# Mutating a nanobody against a PspA-associated domain-containing protein

The target was a PspA-associated domain-containing protein from Bacillota.

Target sequence, possibly a single domain: MIIRVLTEGQYRLDGNALAELDAMDDSLLDAVGAGDEQQFAERLRQVVELVQTRGKRIPDDELVESDLVIPAPDTTLEEARELFAGYPRNLR

Starting nanobody, numbered sequentially along the chain: QWQLVESGGGLVQAGGSLRLSCTASGFISRLKRMGWYRQTAGNEREWVAAISSGGNTFYADSVKGRFTISRDNAKNTVYLQMNSLKPEDTAVYYCAARKFGLIISPSGEGYWGQGTPVTVSS

The two are predicted to dock like this:
């Protein structure tokens, strides 16, 4: 699976690390619901670290479509709330 | 993969209530974000409410205090309880779901129902 971390690059991630990523997405949502900016920032940093350490970096000169996109590491809690409330693309 | 079916729309007088339902073909506990959108003719779909898999709820300012989103995992159903309805609430209401919460899929993770029309008469 091809994962882009905004501002950081693209990574190839295997199935086991994807299960961990899925659980960490739940953790991010909990932090947004609690309104805890410090907790959100720490959990986002952990998500980015998981992808960067467990993933294999794809060279920037390879043209590969991303399957998933993770917010930039410096995304604020308020920006995250806007992403959560954002309009899903209609891809039926 | 996921099919969403809305129900509960109809005609109601201003000040009245309706309860919309959205039933999914799979376990809704695996959908990290479910929500409701509405659309009037000639306009883009407007976000109304959302609920996370963890049970956190979010509302647009225009519906806060009047609408309540909830979920029932046993029935694979998400509800929108709409109280104190106004003519401005007239729209086609759509259920939507995403597999991920803050992680985005550019190729398409948006699942939509067919819509249920709601008309609020003055």
């Amino acid at each position: 699976m091809i994962i882009r971390v905004l501002t950081e690059g693209q990574y190839r991630l295997d199935g086991n690390a994807l299960a961990e990523l899925d659980a960490m997405d739940d953790s991010l949502l909990d932090a947004v619901g609690a309104g805890d900016e410090q907790q959100f920032a720490e959990r986002l940093r952990q998500v980015v670290e998981l992808v960067q350490t467990r993933g294999k970096r794809i060279p920037d000169d390879e043209l590969v479509e991303s399957d998933l996109v993770i917010p930039a590491p410096d995304t604020t809690l308020e920006e995250a709330r806007e992403l959560f409330a954002g309009y899903p693309r209609n891809l039926r | 993969q996921w099919q969403l079916v809305e129900s509960g729309g109809g005609l109601v007088q201003a000040g009245g209530s309706l309860r919309l339902s959205c039933t999914a073909s799979g376990f809704i506990s695996r959908l990290k974000r479910m929500g409701w959108y509405r659309q009037t003719a000639g306009n883009e779909r407007e976000w109304v409410a959302a609920i996370s898999s963890g049970g956190n709820t979010f509302y647009a300012d225009s519906v806060k205090g009047r609408f309540t989103i909830s979920r029932d995992n046993a029935k694979n159903t998400v509800y929108l309880q709409m109280n104190s309805l106004k003519p401005e609430d007239t729209a086609v209401y759509y259920c939507a779901a995403r597999k991920f919460g803050l992680i985005i899929s550019p190729s398409g993770e948006g699942y939509w129902g067919q819509g249920t029309p709601v008309t609020v008469s003055s």

All structures and binding outcomes here were predicted by computer, and none was measured.

## 1. R33→Q/L102→Y

The binder's R33, in CDR1, hydrogen-bonded to the backbone of target F84 and A85, while its L102, in CDR3, lay against target L28, L29, A80 and F84. The double mutant was expected to be a weaker binder and was dropped. It could not be placed reliably on the target, and neither mutation could be blamed alone.

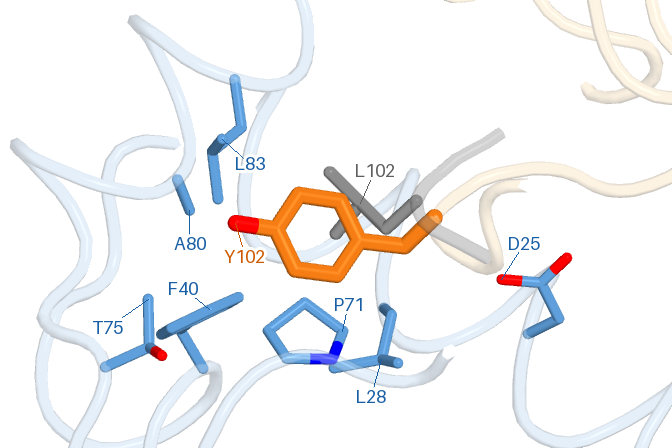
L102→Y is shown with the old side chain gray, the new one orange and target residues, including D25, L28, F40 and A80, blue. The close-ups each come from a single predicted structure, whose polar contacts are dashed; some don't hold up in repeat predictions, and the text doesn't count them.

## 2. G110→A

G110 in CDR3 only grazed target P88. Alanine left predicted binding about the same, so the parent sequence stood. A110 made no lasting contact, and new polar links elsewhere, from binder K32 to target D25 and binder R33 to target L83, brought no evident benefit.

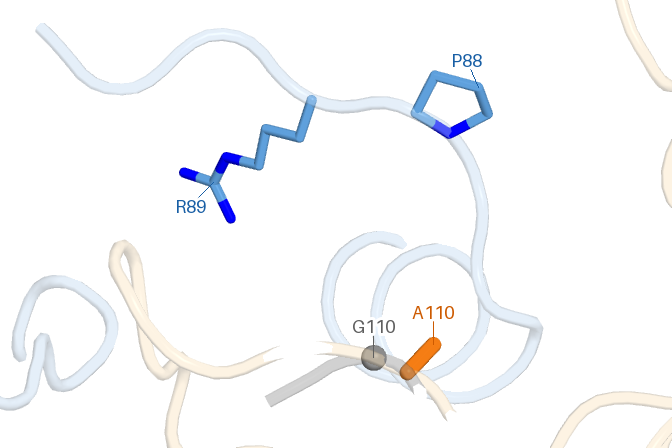
G110→A is shown near target P88 and R89.

## 3. R30→S

R30 belonged to CDR1 but had no stable hold on the target. The serine mutant was expected to bind much like the parent sequence and was not kept. Serine made no steady contact either, suggesting that this position lay outside the interface.

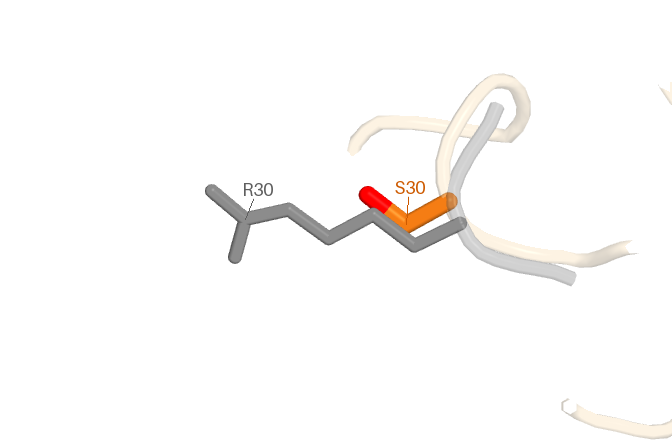
R30→S is shown with no target residue close enough to draw.

## 4. K32→G

K32 in CDR1 formed salt bridges with target D22 and D26 and hydrogen-bonded to the D22 backbone. With glycine, a weaker binder was expected, and lysine stayed. No dependable binding geometry emerged. Losing a polar side chain beside the acidic helix, or loosening the loop, may have been responsible.

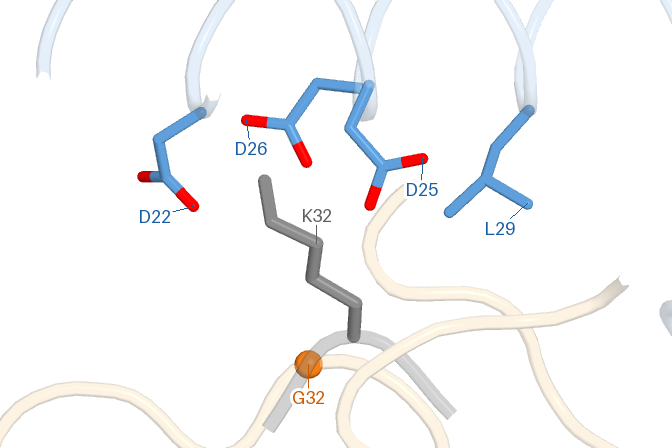
K32→G is laid onto the parent's pose beside target D22, D25 and D26.

## 5. L102→F/G110→A

Binder L102 occupied the hydrophobic patch around target L28 and F84, while binder G110 skimmed target P88. Predicted binding hardly moved, and neither mutation was retained. Phenylalanine preserved leucine's contacts and also reached target V32, while A110 had no steady partner. The patch apparently accepted a larger nonpolar group without rewarding it.

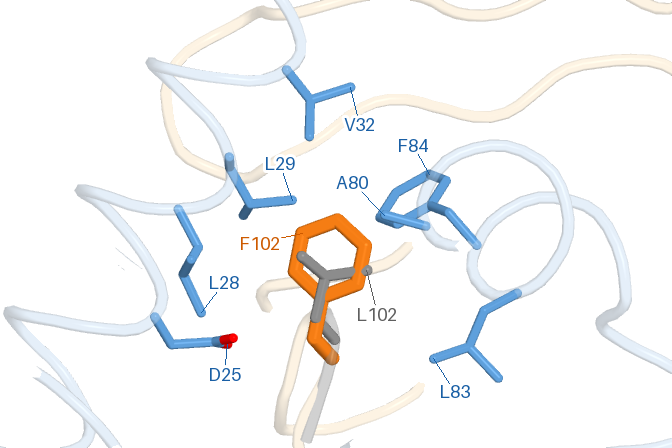
L102→F is shown among target L28, L29, V32, A80 and F84.

## 6. R33→K

Binder R33 rested on target F84 and hydrogen-bonded to the backbone there and at A85. The lysine mutant was expected to be a stronger binder and became the parent sequence.

K33 itself held no steady contact, and binder K32 lost its backbone bond to target D22. However, binder F100 now met target D22 and D25, and binder W112 reached target L91. Removing arginine's broad guanidinium group may have let these aromatic residues settle closer.

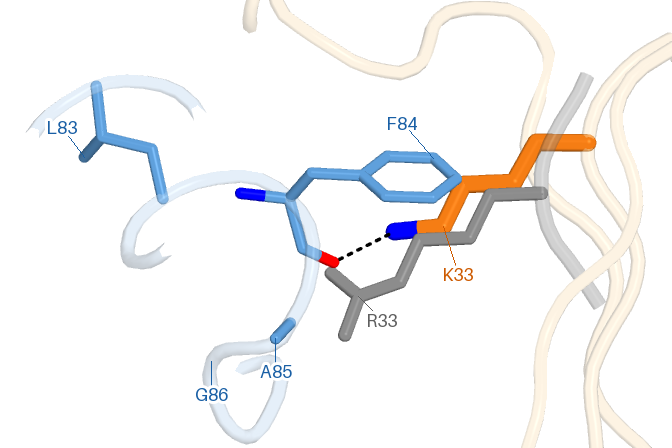
R33→K is shown beside target L83, F84, A85 and G86.

## 7. N56→Y/E109→Y

N56 in CDR2 hydrogen-bonded to target D30, and E109 in CDR3 brushed target N90. Together, the tyrosines were expected to make a weaker binder and were discarded. Y56 lay against target D30 and G33 without the hydrogen bond, Y109 found no stable partner, and binder K32 gained contacts along the acidic helix. The lost bond may have mattered, but its effect was not isolated.

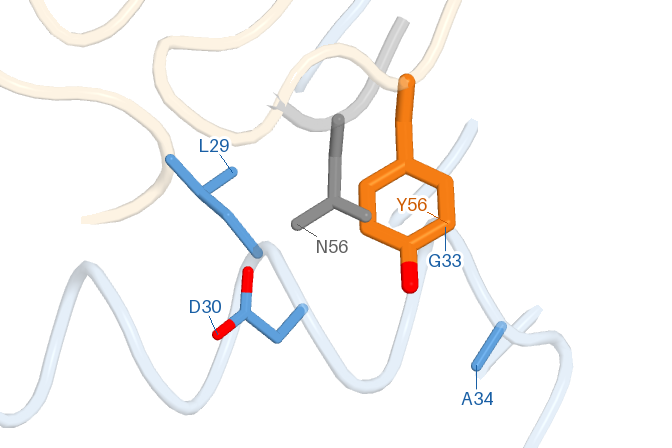
N56→Y is shown near target L29, D30 and G33.

## 8. Y59→F/S105→A

Y59 in CDR2 lightly touched target R81, as S105 in CDR3 did target D67 and L68. No real change in binding was expected, and the parent sequence remained. F59 made a backbone hydrogen bond with target R81, while A105 stayed in marginal contact. Neither hydroxyl group seemed important.

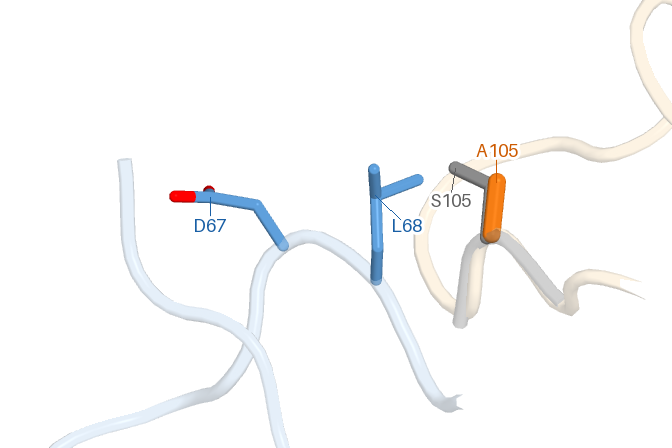
S105→A is shown beside target D67 and L68.

## 9. G101→R/I104→W

Both CDR3 residues bonded through their backbones, G101 to target D25 and I104 to the backbone of target V69. This mutant was expected to be a far weaker binder and was abandoned. It had no reliable predicted placement. Added bulk at either position could have kept the loop's backbone from approaching its partners.

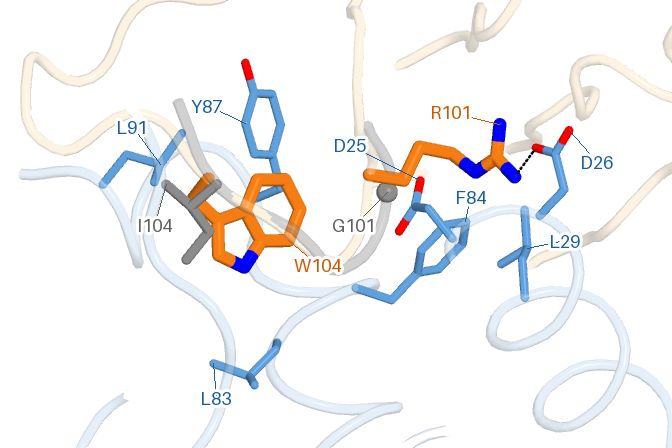
G101→R/I104→W is shown with target D25, D26, L29, F84 and Y87.

## 10. L102→I

Binder L102 combined hydrophobic packing with a backbone hydrogen bond to target D25. Its isomer was expected to bind about equally well and was not adopted. Isoleucine kept the bond and the contacts with target L28 and A80, trading L29 and F84 for P71. Nonpolar character seemed to matter more than exact shape.

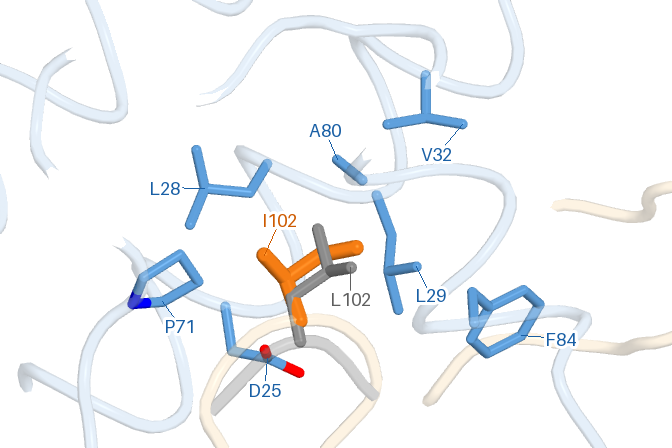
L102→I is shown among target D25, L28, P71 and A80.

## 11. K32→Y/L102→Y

In this parent sequence, binder K32 had no steady contact, while binder L102 still sat in the hydrophobic patch. A much weaker binder was expected, so both mutations were rejected. No trustworthy complex was obtained. Both mutants carrying Y102 fared poorly, whereas F102 was tolerated, hinting that the patch disfavored a hydroxyl group, although Y102 was never tested alone.

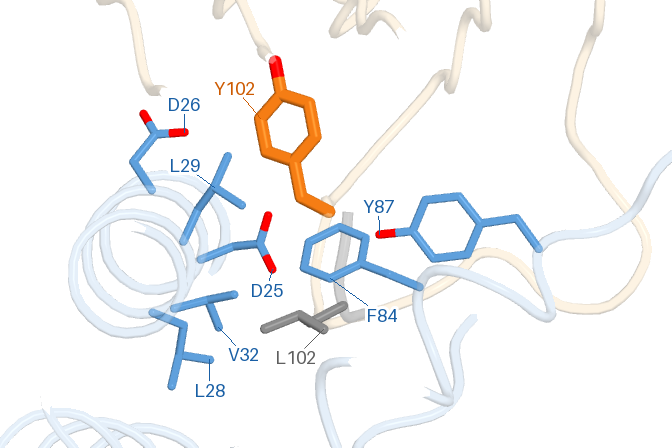
L102→Y is shown near target D25, L28, L29 and F84.

## 12. K32→N

Binder K32, still without a stable partner, was next changed on its own. Expected binding was essentially unaltered, and lysine was retained. Asparagine hydrogen-bonded to target D22 and D25, suggesting that a neutral polar group could serve beside these carboxylates as well as a positive one.

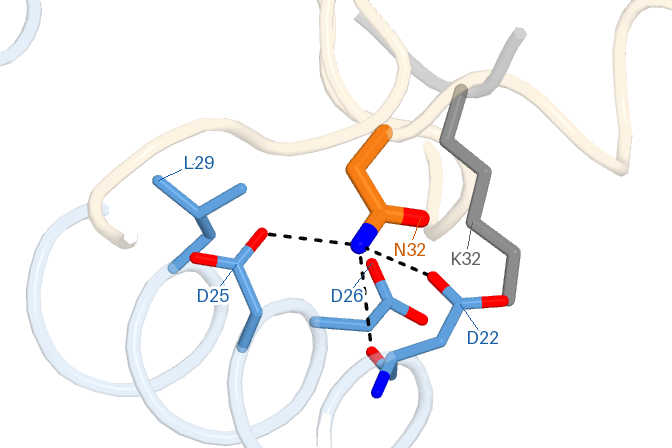
K32→N is shown beside target D22, D25 and D26.

## 13. F58→Y

F58 in CDR2 nestled against target V32, G33 and F84. Tyrosine was expected to give a far weaker binder and was not carried forward. The mutant could not be positioned with confidence. Since only a hydroxyl was added, the site probably lacked either room or a hydrogen-bonding partner for it.

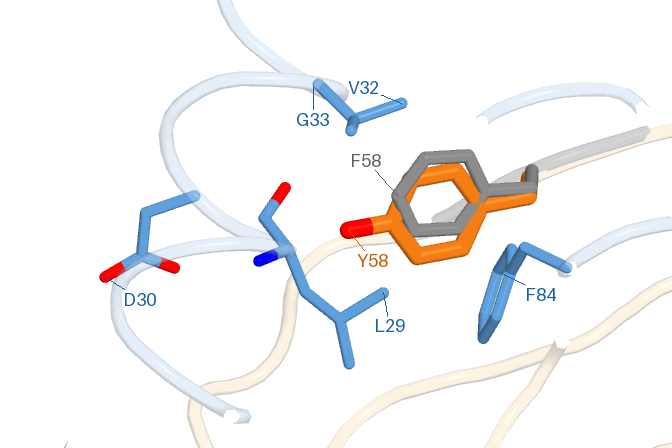
F58→Y is laid onto the parent's pose near target V32, G33 and F84.

## 14. F100→W

F100 in CDR3 lay against target D22, D25 and L68. With tryptophan, the nanobody was expected to be a stronger binder, and it became the parent sequence. W100 kept those contacts and extended to target L18 and L21, while binder K32 regained its bond to the target D22 backbone. The larger indole ring likely covered hydrophobic surface that phenylalanine could not reach.

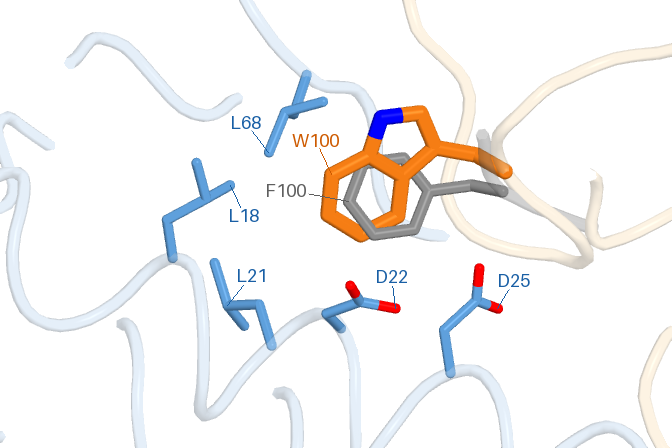
F100→W is shown among target L18, L21, D22, D25 and L68.

## 15. S52→I

S52 in CDR2 made only glancing contact with target L29 and F84. The isoleucine mutant was expected to be a weaker binder, so serine stayed. I52 packed against both residues, and binder K32 gained a salt bridge to target D25. These gains did not explain the decline, though a branched side chain may have crowded the site.

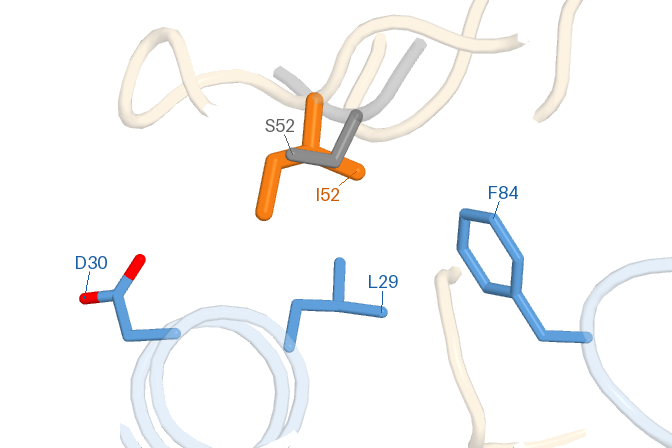
S52→I is shown beside target L29, D30 and F84.

## 16. I103→V

I103 in CDR3 touched target L21, D25, L68 and I70. Shortening it was expected to yield a weaker binder, and the mutation was dropped. Valine preserved the backbone hydrogen bond to target D25 and most of the packing but no longer reached I70. Isoleucine's extra carbon probably filled useful hydrophobic space.

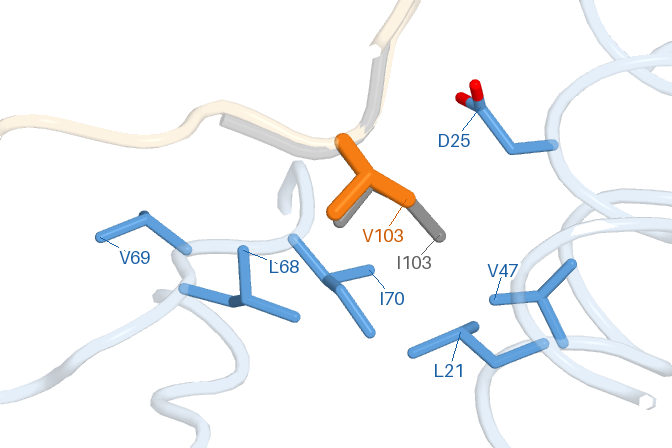
I103→V is shown among target L21, D25, L68 and I70.

## 17. E109→Y

Binder E109 had no persistent contact at this stage. Tyrosine was expected to make a weaker binder and was set aside. It lay on target Y87 and P88, while binder K33 shifted from target F84 to D25, D26 and L29, and binder K32 lost its bond to the target D22 backbone. This rearrangement, or the lost negative charge, may have outweighed the new packing.

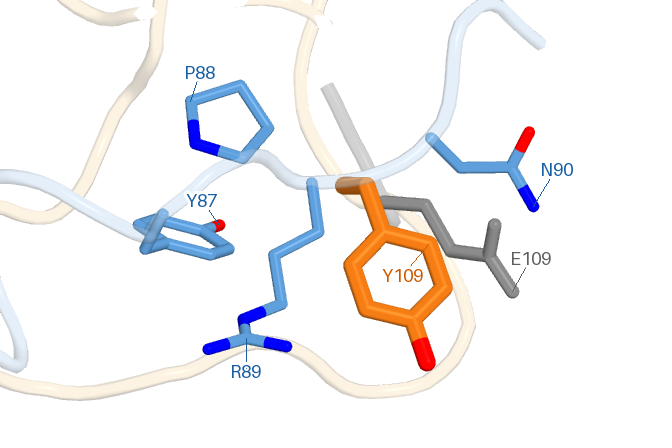
E109→Y is shown near target Y87, P88, R89 and N90.

## 18. K33→L/E109→D

In the W100 parent sequence, binder K33 rested on target F84 and hydrogen-bonded to the backbone of F84, A85 and Y87, while binder E109 remained unengaged. The double mutant was expected to be a stronger binder, and both mutations were kept.

L33 retained the packing without the hydrogen bonds, D109 grazed target L91, and binder L102 lost contact with target L29. Leucine may have suited the aromatic surface without the cost of burying a charge, but neither mutation was tested separately.

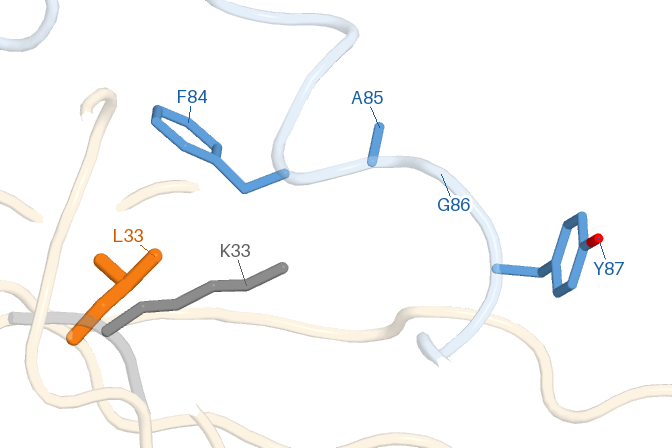
K33→L is shown beside target F84, A85, G86 and Y87.

## What this target wanted from a binder

The best design came from mutant 18 and carried R33→L/F100→W/E109→D relative to the start. It was expected to be a far stronger binder than the starting nanobody, and its interface was modelled with confidence.

Final sequence: QWQLVESGGGLVQAGGSLRLSCTASGFISRLKLMGWYRQTAGNEREWVAAISSGGNTFYADSVKGRFTISRDNAKNTVYLQMNSLKPEDTAVYYCAARKWGLIISPSGDGYWGQGTPVTVSS

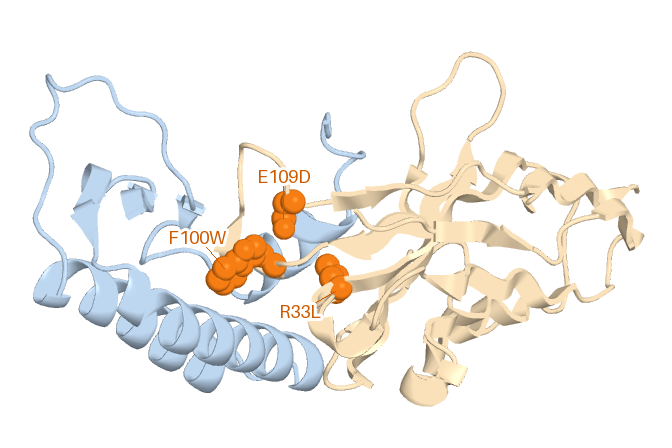
The final complex is shown with the target pale blue, the binder pale orange and the side chains of R33→L/F100→W/E109→D as orange spheres.

The predictions favored a hydrophobic CDR3 whose backbone bonded to target D25 through binder residues 101 to 103, and to target V69 through residue 104. Tryptophan at 100 reached target L18 and L21, isoleucine at 103 reached target I70, and position 102 accepted several nonpolar shapes. Around target F84, the favored binder had phenylalanine at 58, a small serine at 52 and leucine at 33, the last introduced together with D109. Binder position 32 suited lysine or asparagine facing the acidic helix, while framework Y37, W47 and W112 covered the target from F84 to L91.

The predictions disfavored glycine at binder position 32, isoleucine at 52, valine at 103 and tyrosine at 58 or 109. Evidence against tyrosine at 32, 56 or 102, and against bulk at 101 or 104, came only from paired mutations. Extra contacts alone were a poor guide, since several mutants gained them with no improvement in predicted binding.